Engineer: This site on a ketosteroid isomerase-like protein from unclassified Rhizobacter mixes hydrophobic patches with histidines and charges of both signs. A binder has to cover the greasy parts while accommodating the polar groups beside them.

The target is: MTRTASETVRELVDRVTRLRNGDSSQVDALANLYAADARVTHPFHPEQASSATVGRASLRAHFAKLPQAGVPVSSSVADWKLHTTADPEVVIAEFRYEGSIDQRPLNTRCIFVVRVVDGLIVESRDYIDHLASARAYGVLPEVLARMSTAQE

The starting 66-residue minibinder is: SLEEVDRLLHEVYREAAAQGPEMARAFGRAYAYGLASGLSSNDRTLDLLRELRRKVRRAADDSDDS

Analyst: The structures and binding effects are all computed estimates, which experiments would have to confirm.

Engineer: Binder Arg25, in helix 2, forms a salt bridge with target Asp102. I'm deciding whether to order arginine 25 to valine. Does that candidate bind the target better or worse than the starting design?

Analyst: Far worse; predicted binding drops sharply, and no reliable bound arrangement emerges. Valine is short and uncharged, so the missing salt bridge is the likely cause. The starting design remains the incumbent.

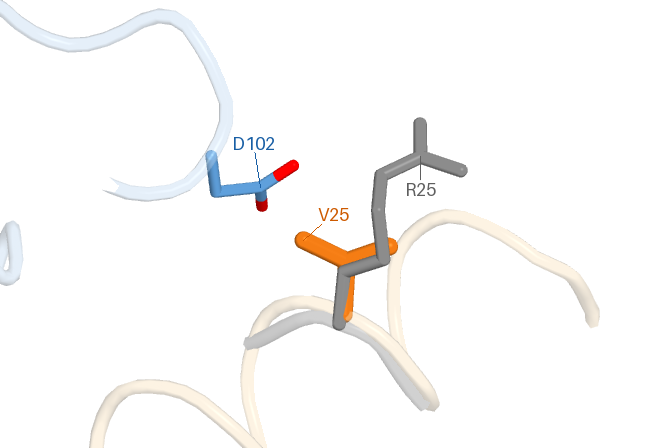
Arginine 25 to valine, overlaid on the earlier pose near target Asp102, with the old side chain gray, the new orange and target residues blue. Throughout, dashed lines are the polar contacts of just the one model drawn; the text counts only contacts that most of the models share.

Engineer: In helix 2, Arg29 touches target Val71 and Arg104, pairs with Asp102 and hydrogen-bonds to the Tyr137 backbone. Binder Leu35 rests against target Lys65 and Leu66. Is arginine 29 to lysine with leucine 35 to tyrosine harmful or helpful?

Analyst: Very harmful, as modelled, leaving the binder's placement uncertain. Lysine keeps the charge but may miss arginine's reach and hydrogen bonding. The bulkier tyrosine could also contribute.

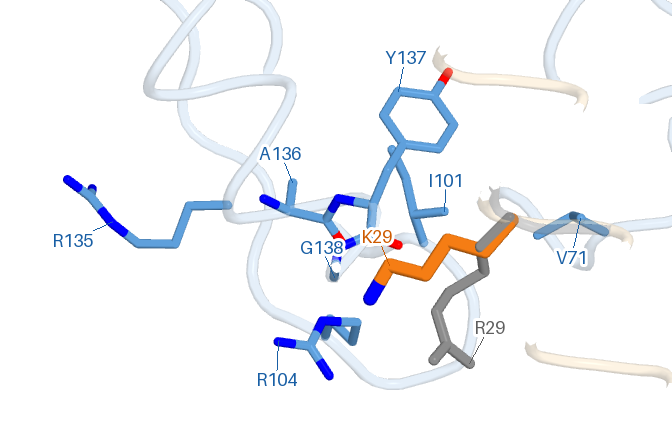
Arginine 29 to lysine, overlaid near target Val71, Arg104 and Tyr137.

Engineer: Ser37 in helix 2 hydrogen-bonds to target His45, and Asn42 in helix 3 to target Lys65. Say we mutate serine 37 to histidine and asparagine 42 to aspartate. Gain, loss or no real change?

Analyst: A predicted gain, making this candidate the incumbent. His37 keeps a backbone hydrogen bond to target His45 and reaches His130 and Ser133, while Asp42 forms a salt bridge with target Lys65. Either could explain it.

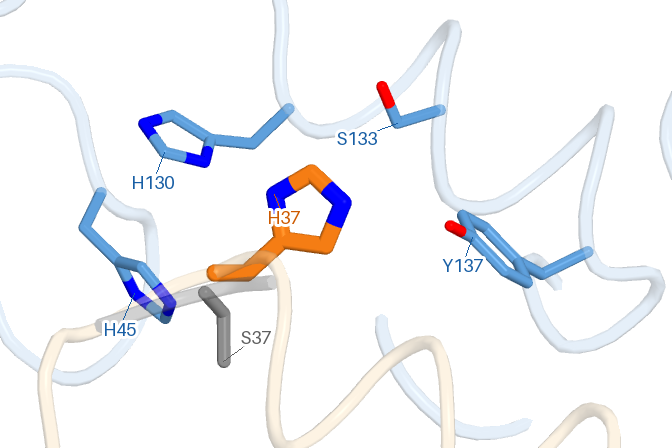
Serine 37 to histidine, with target His45, His130 and Ser133.

Engineer: Take Arg29, paired with target Asp102, and Leu35, against target Lys65 and Leu66. Would arginine 29 to lysine with leucine 35 to threonine mature affinity?

Analyst: No, predicted affinity erodes severely, with no convincing complex. Lysine fares badly beside two different partners, which casts suspicion on it, although both candidates also remove Leu35.

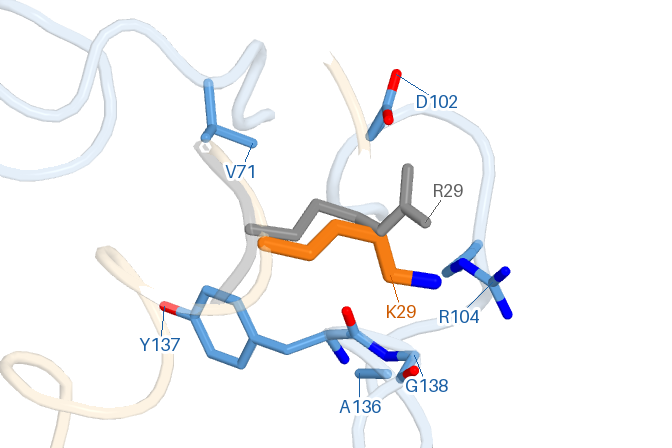
Arginine 29 to lysine, overlaid near target Asp102, Arg104 and Tyr137.

Engineer: Met23 in helix 2 has no lasting target contact, while loop residue Leu39 touches target Val40, His42 and Thr53. Would methionine 23 to alanine with leucine 39 to proline give me a better binder?

Analyst: No, a worse one is predicted. Pro39 meets target Gln48 and Ser51 instead, and despite new contacts nearby, binder helix 1 loses its contacts with target Lys65, Gln68 and Ala69 through Val5, Leu9 and Tyr13. Proline may reshape the loop, though the alanine's effect is not separated.

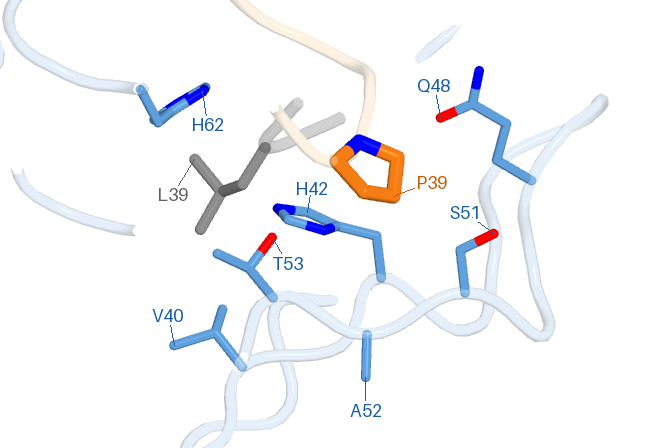
Leucine 39 to proline, with target His42, Gln48, Ser51 and Thr53.

Engineer: Arg29 and Ala32 in helix 2 both lie against target Tyr137. Is arginine 29 to methionine with alanine 32 to serine an improvement?

Analyst: No, a large computed regression, without a dependable binding mode. Methionine cannot form the salt bridge to target Asp102, and serine brings polarity to a nonpolar contact. Both may matter.

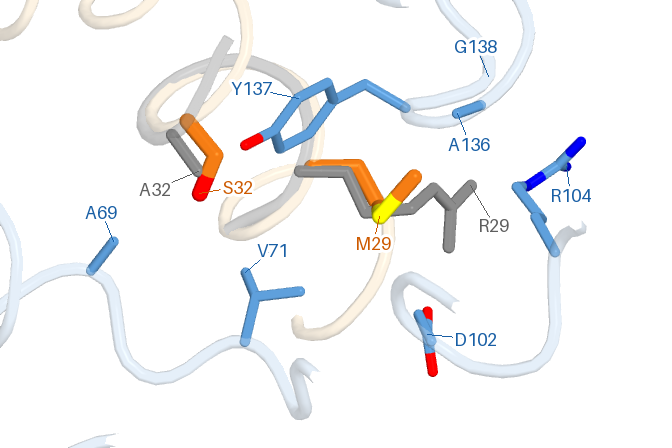
Arginine 29 to methionine and alanine 32 to serine, overlaid near target Asp102 and Tyr137.

Engineer: Leu9 in helix 1 touches target Gln68, and Tyr33 in helix 2 sits among target Ser133, Ala134, Tyr137, Val139 and Val143. Does leucine 9 to tyrosine with tyrosine 33 to glutamine bind better or worse than the incumbent?

Analyst: Worse; modelled binding drops. Tyr9 adds a hydrogen bond to the target's Gln68 backbone, but Gln33 retains only target Tyr137 and Val139. Losing the ring's coverage of that largely hydrophobic patch probably outweighs the addition.

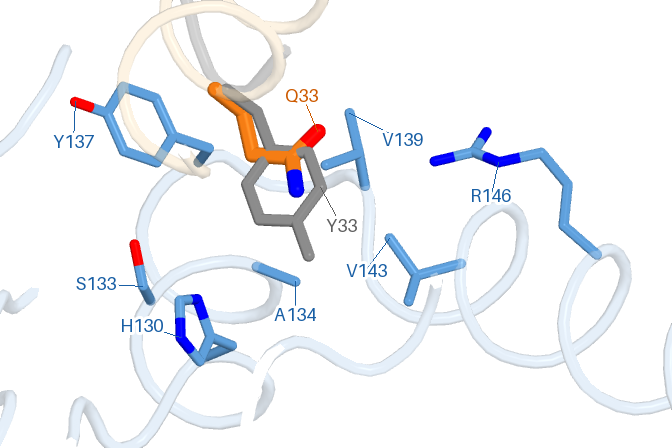
Tyrosine 33 to glutamine, with target Ala134, Tyr137, Val139 and Val143.

Engineer: Arg29 links target Asp102 and Tyr137, and Leu39 touches target Val40, His42 and Thr53. Is arginine 29 to serine with leucine 39 to proline helpful or harmful?

Analyst: Strongly harmful in the prediction, with no trustworthy contacts to read. Serine is presumably too short to span arginine's partners, and proline may add a cost.

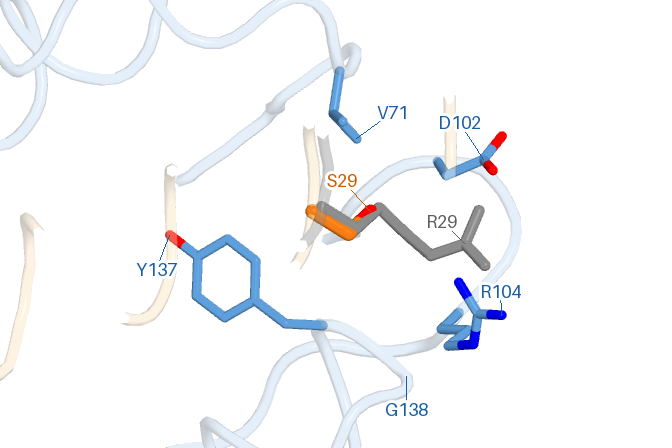
Arginine 29 to serine, with target Val71, Asp102 and Tyr137.

Engineer: Say we mutate leucine 9 to phenylalanine, beside target Gln68, and leucine 39 to valine, beside target Val40, His42 and Thr53. Gain or loss?

Analyst: A computed gain, and both mutations join the incumbent. Phe9 only grazes target Gln68, Ala69 and Gly70, while Val39 makes a backbone hydrogen bond with target His62. The smaller side chain may let the loop settle closer, but neither mutation is tested alone.

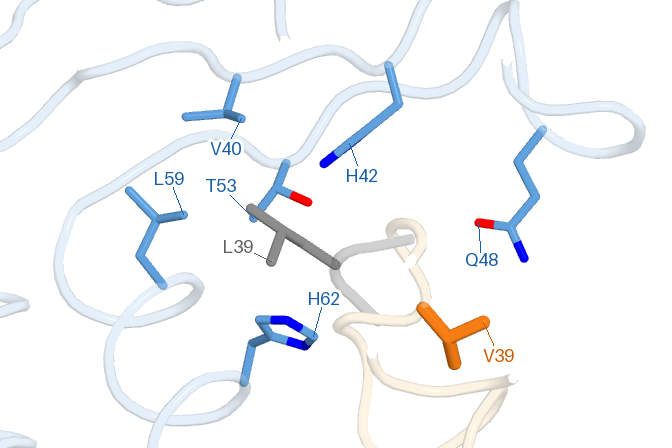
Leucine 39 to valine, with target Thr53, Leu59 and His62.

Engineer: Binder His37 now hydrogen-bonds to target His130 and Ser133, with a backbone bond to His45. Would histidine 37 to serine count as affinity maturation?

Analyst: Yes, predicted affinity matures, and this becomes the incumbent. The restored Ser37 touches and hydrogen-bonds to target His45 only, so contacts do not readily explain the gain. It suggests Asp42 drove the earlier paired improvement, although the background has since changed.

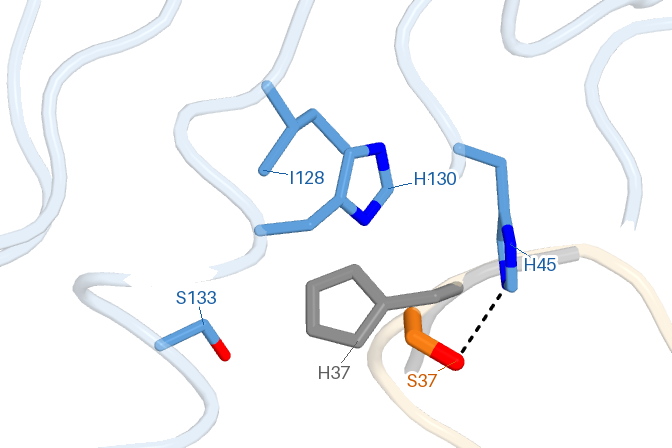
Histidine 37 to serine, with target His45, His130 and Ser133.

Engineer: Tyr33 covers the target patch around Ala134, Tyr137 and Val143. Would ordering tyrosine 33 to tryptophan give me a better binder?

Analyst: No, a worse one is expected. Trp33 keeps the same neighbours and adds a hydrogen bond to target Ser133, so the contacts show no obvious fault. Perhaps the larger ring fits less comfortably.

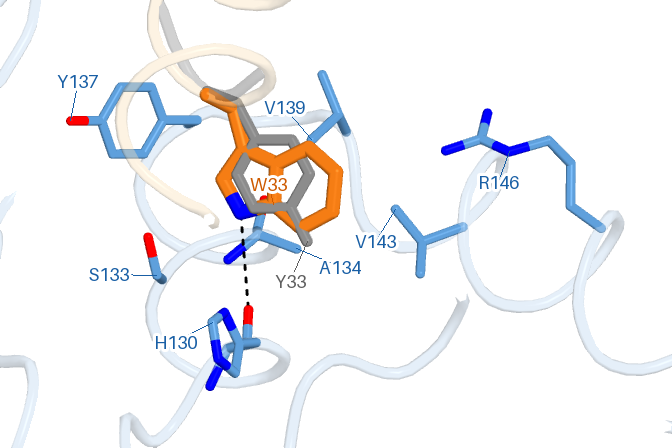
Tyrosine 33 to tryptophan, with target Ser133, Tyr137 and Val143.

Engineer: Ala30 in helix 2 brushes target Val139, and loop residue Gly38 skims target His42, His45 and His62. Does alanine 30 to arginine with glycine 38 to proline improve binding?

Analyst: No, it is a predicted regression. Arg30 forms a salt bridge with target Glu142, and Pro38 meets target His45 and Gln48. However, Tyr33 loses target Ser133 and Leu35 loses target Leu66, suggesting that helix 2 sits less well.

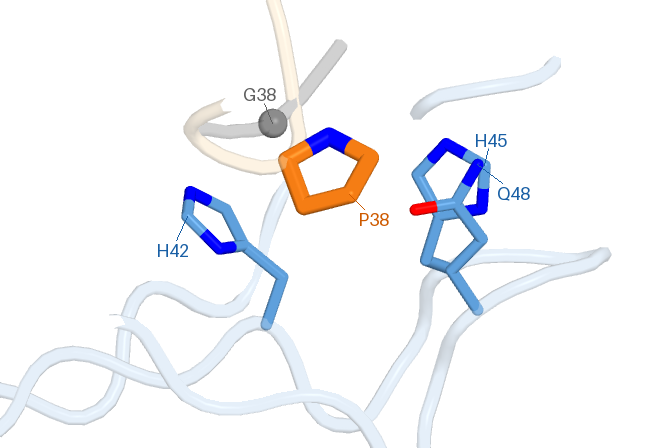
Glycine 38 to proline, with target His42, His45 and Gln48.

Engineer: Arg29 pairs with target Asp102, while loop residue Ser41 lightly contacts target Lys65. Does the candidate with arginine 29 to tryptophan and serine 41 to glycine bind better or worse than the incumbent?

Analyst: Far worse by prediction, with no clear docking position. Tryptophan's bulk probably cannot substitute for arginine's charge and hydrogen bonds, and glycine may also loosen the loop.

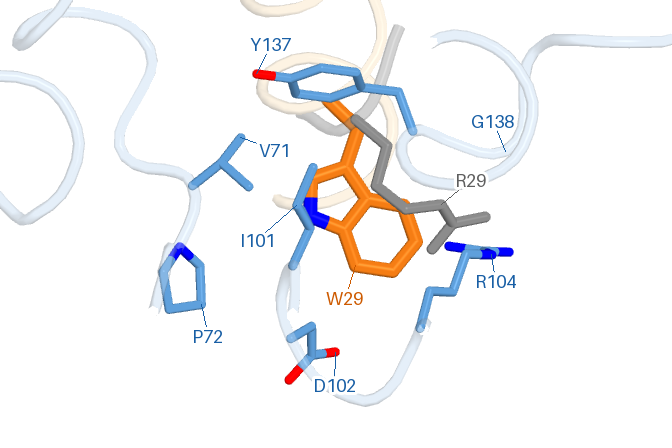
Arginine 29 to tryptophan, with target Val71, Asp102, Arg104 and Tyr137.

Engineer: Tyr13 in helix 1 only just reaches target Gly70. Does tyrosine 13 to arginine help or harm the complex?

Analyst: It harms the modelled complex. Arg13 finds no stable partner. Binder Tyr31 gains contacts with target Gln68 and Ala69, while binder Leu2 and Ala32 lose target Ala64 and Ala69, respectively. The tyrosine may help position the helices indirectly.

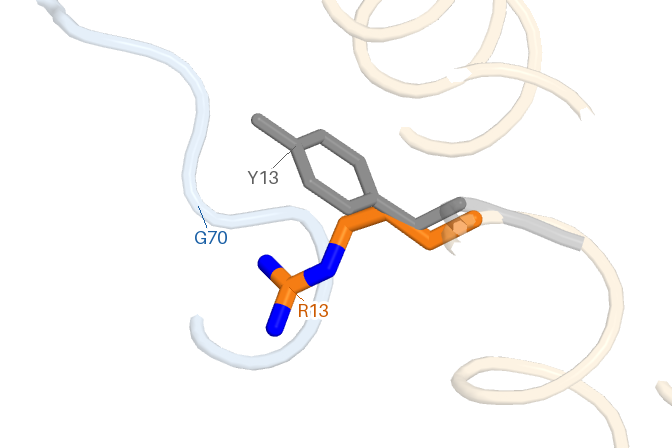
Tyrosine 13 to arginine, with target Gly70.

Engineer: Say we mutate only alanine 30 to arginine, where the alanine grazes target Val139. Gain, loss or no real change?

Analyst: A predicted loss. Arg30 leans on target Val139 and again pairs with Glu142, but binder Arg29 loses its packing against target Arg104. The new salt bridge may come at the price of disturbing its neighbour, and the loss needs no help from Pro38.

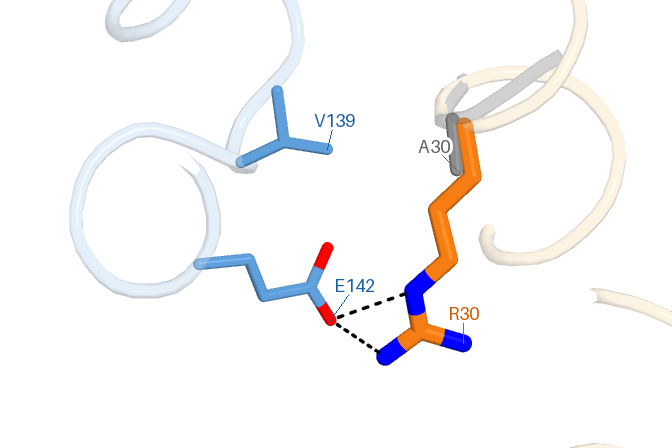
Alanine 30 to arginine, with target Val139 and Glu142.

Engineer: Val5 in helix 1 touches target Lys65, and Tyr33 occupies the patch around target Tyr137. Would valine 5 to isoleucine with tyrosine 33 to lysine mature affinity?

Analyst: No, computed affinity erodes greatly, and the bound geometry is unresolved. A charge on that hydrophobic patch is the likelier cause, consistent with the other Tyr33 replacements, though isoleucine cannot be cleared.

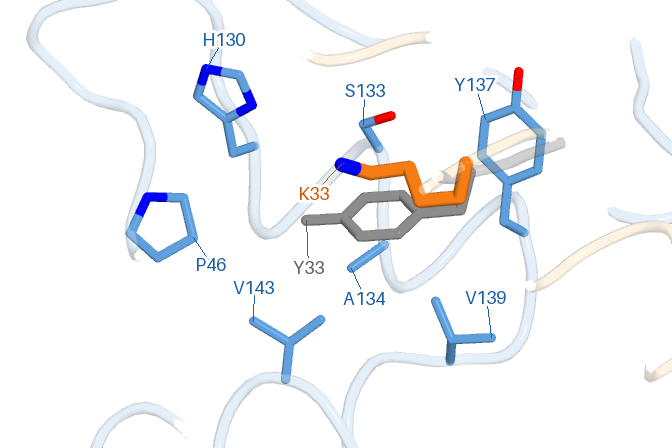
Tyrosine 33 to lysine, with target Ala134, Tyr137, Val139 and Val143.

Engineer: Gly34 in helix 2 has no persistent target contact, and loop residue Ser40 makes a backbone hydrogen bond with target Lys65. Would glycine 34 to arginine with serine 40 to leucine give me a better binder?

Analyst: Yes, a better one is predicted, and both are kept. Leu40 makes backbone hydrogen bonds with target His62 and Lys65, and binder Leu35 now packs against His62, although Ser37 loses its hydrogen bond to target His45. Arg34 sits near target Arg146, an unpromising like-charge pairing. Better loop seating or a steadier helix without glycine could be responsible.

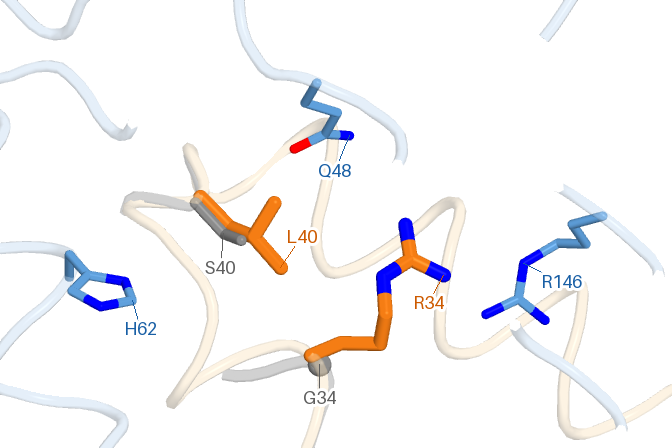
Serine 40 to leucine and glycine 34 to arginine, with target Gln48, His62 and Arg146.

Engineer: Which candidate is best overall?

Analyst: That one, with a confidently modelled interface and far better predicted binding than the start. It carries Phe9, Arg34, Val39, Leu40 and Asp42, with position 37 back to serine.

Its sequence is: SLEEVDRLFHEVYREAAAQGPEMARAFGRAYAYRLASGVLSDDRTLDLLRELRRKVRRAADDSDDS

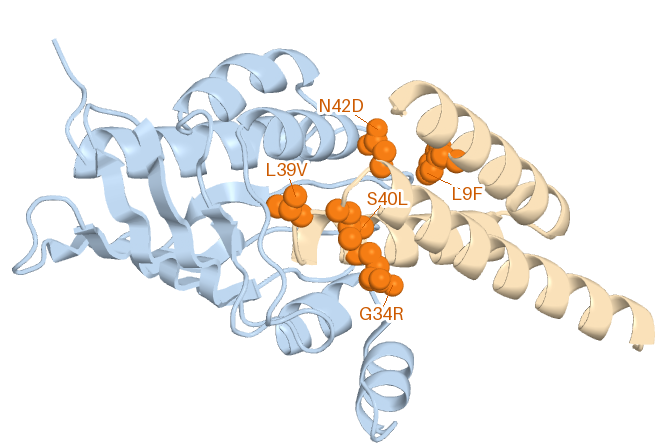
The final complex, with the target pale blue, the binder pale orange and side chains that differ from the start as orange spheres.

Engineer: What does this target want from a binder?

Analyst: The predictions favor a helix 2 with arginines at 25 and 29 facing target Asp102, and tyrosine at 33 on the patch around target Tyr137, Val139 and Val143. Small alanines at 32 and 36 lie against that same Tyr137, and Leu35 packs against target His62 and Lys65. The favored loop, with Gly38, Val39 and Leu40, offers backbone hydrogen bonds to those last two target residues. Serine is preferred to histidine at 37, and aspartate at 42 complements target Lys65.

They disfavor replacing Arg25, Arg29 or Tyr33, although Arg29 is only ever changed alongside another residue. Arginine at 13 or 30 also fares poorly, as do the candidates with loop prolines. An added salt bridge or hydrogen bond does not by itself improve predicted binding, so preserving the fit of helix 2 comes first.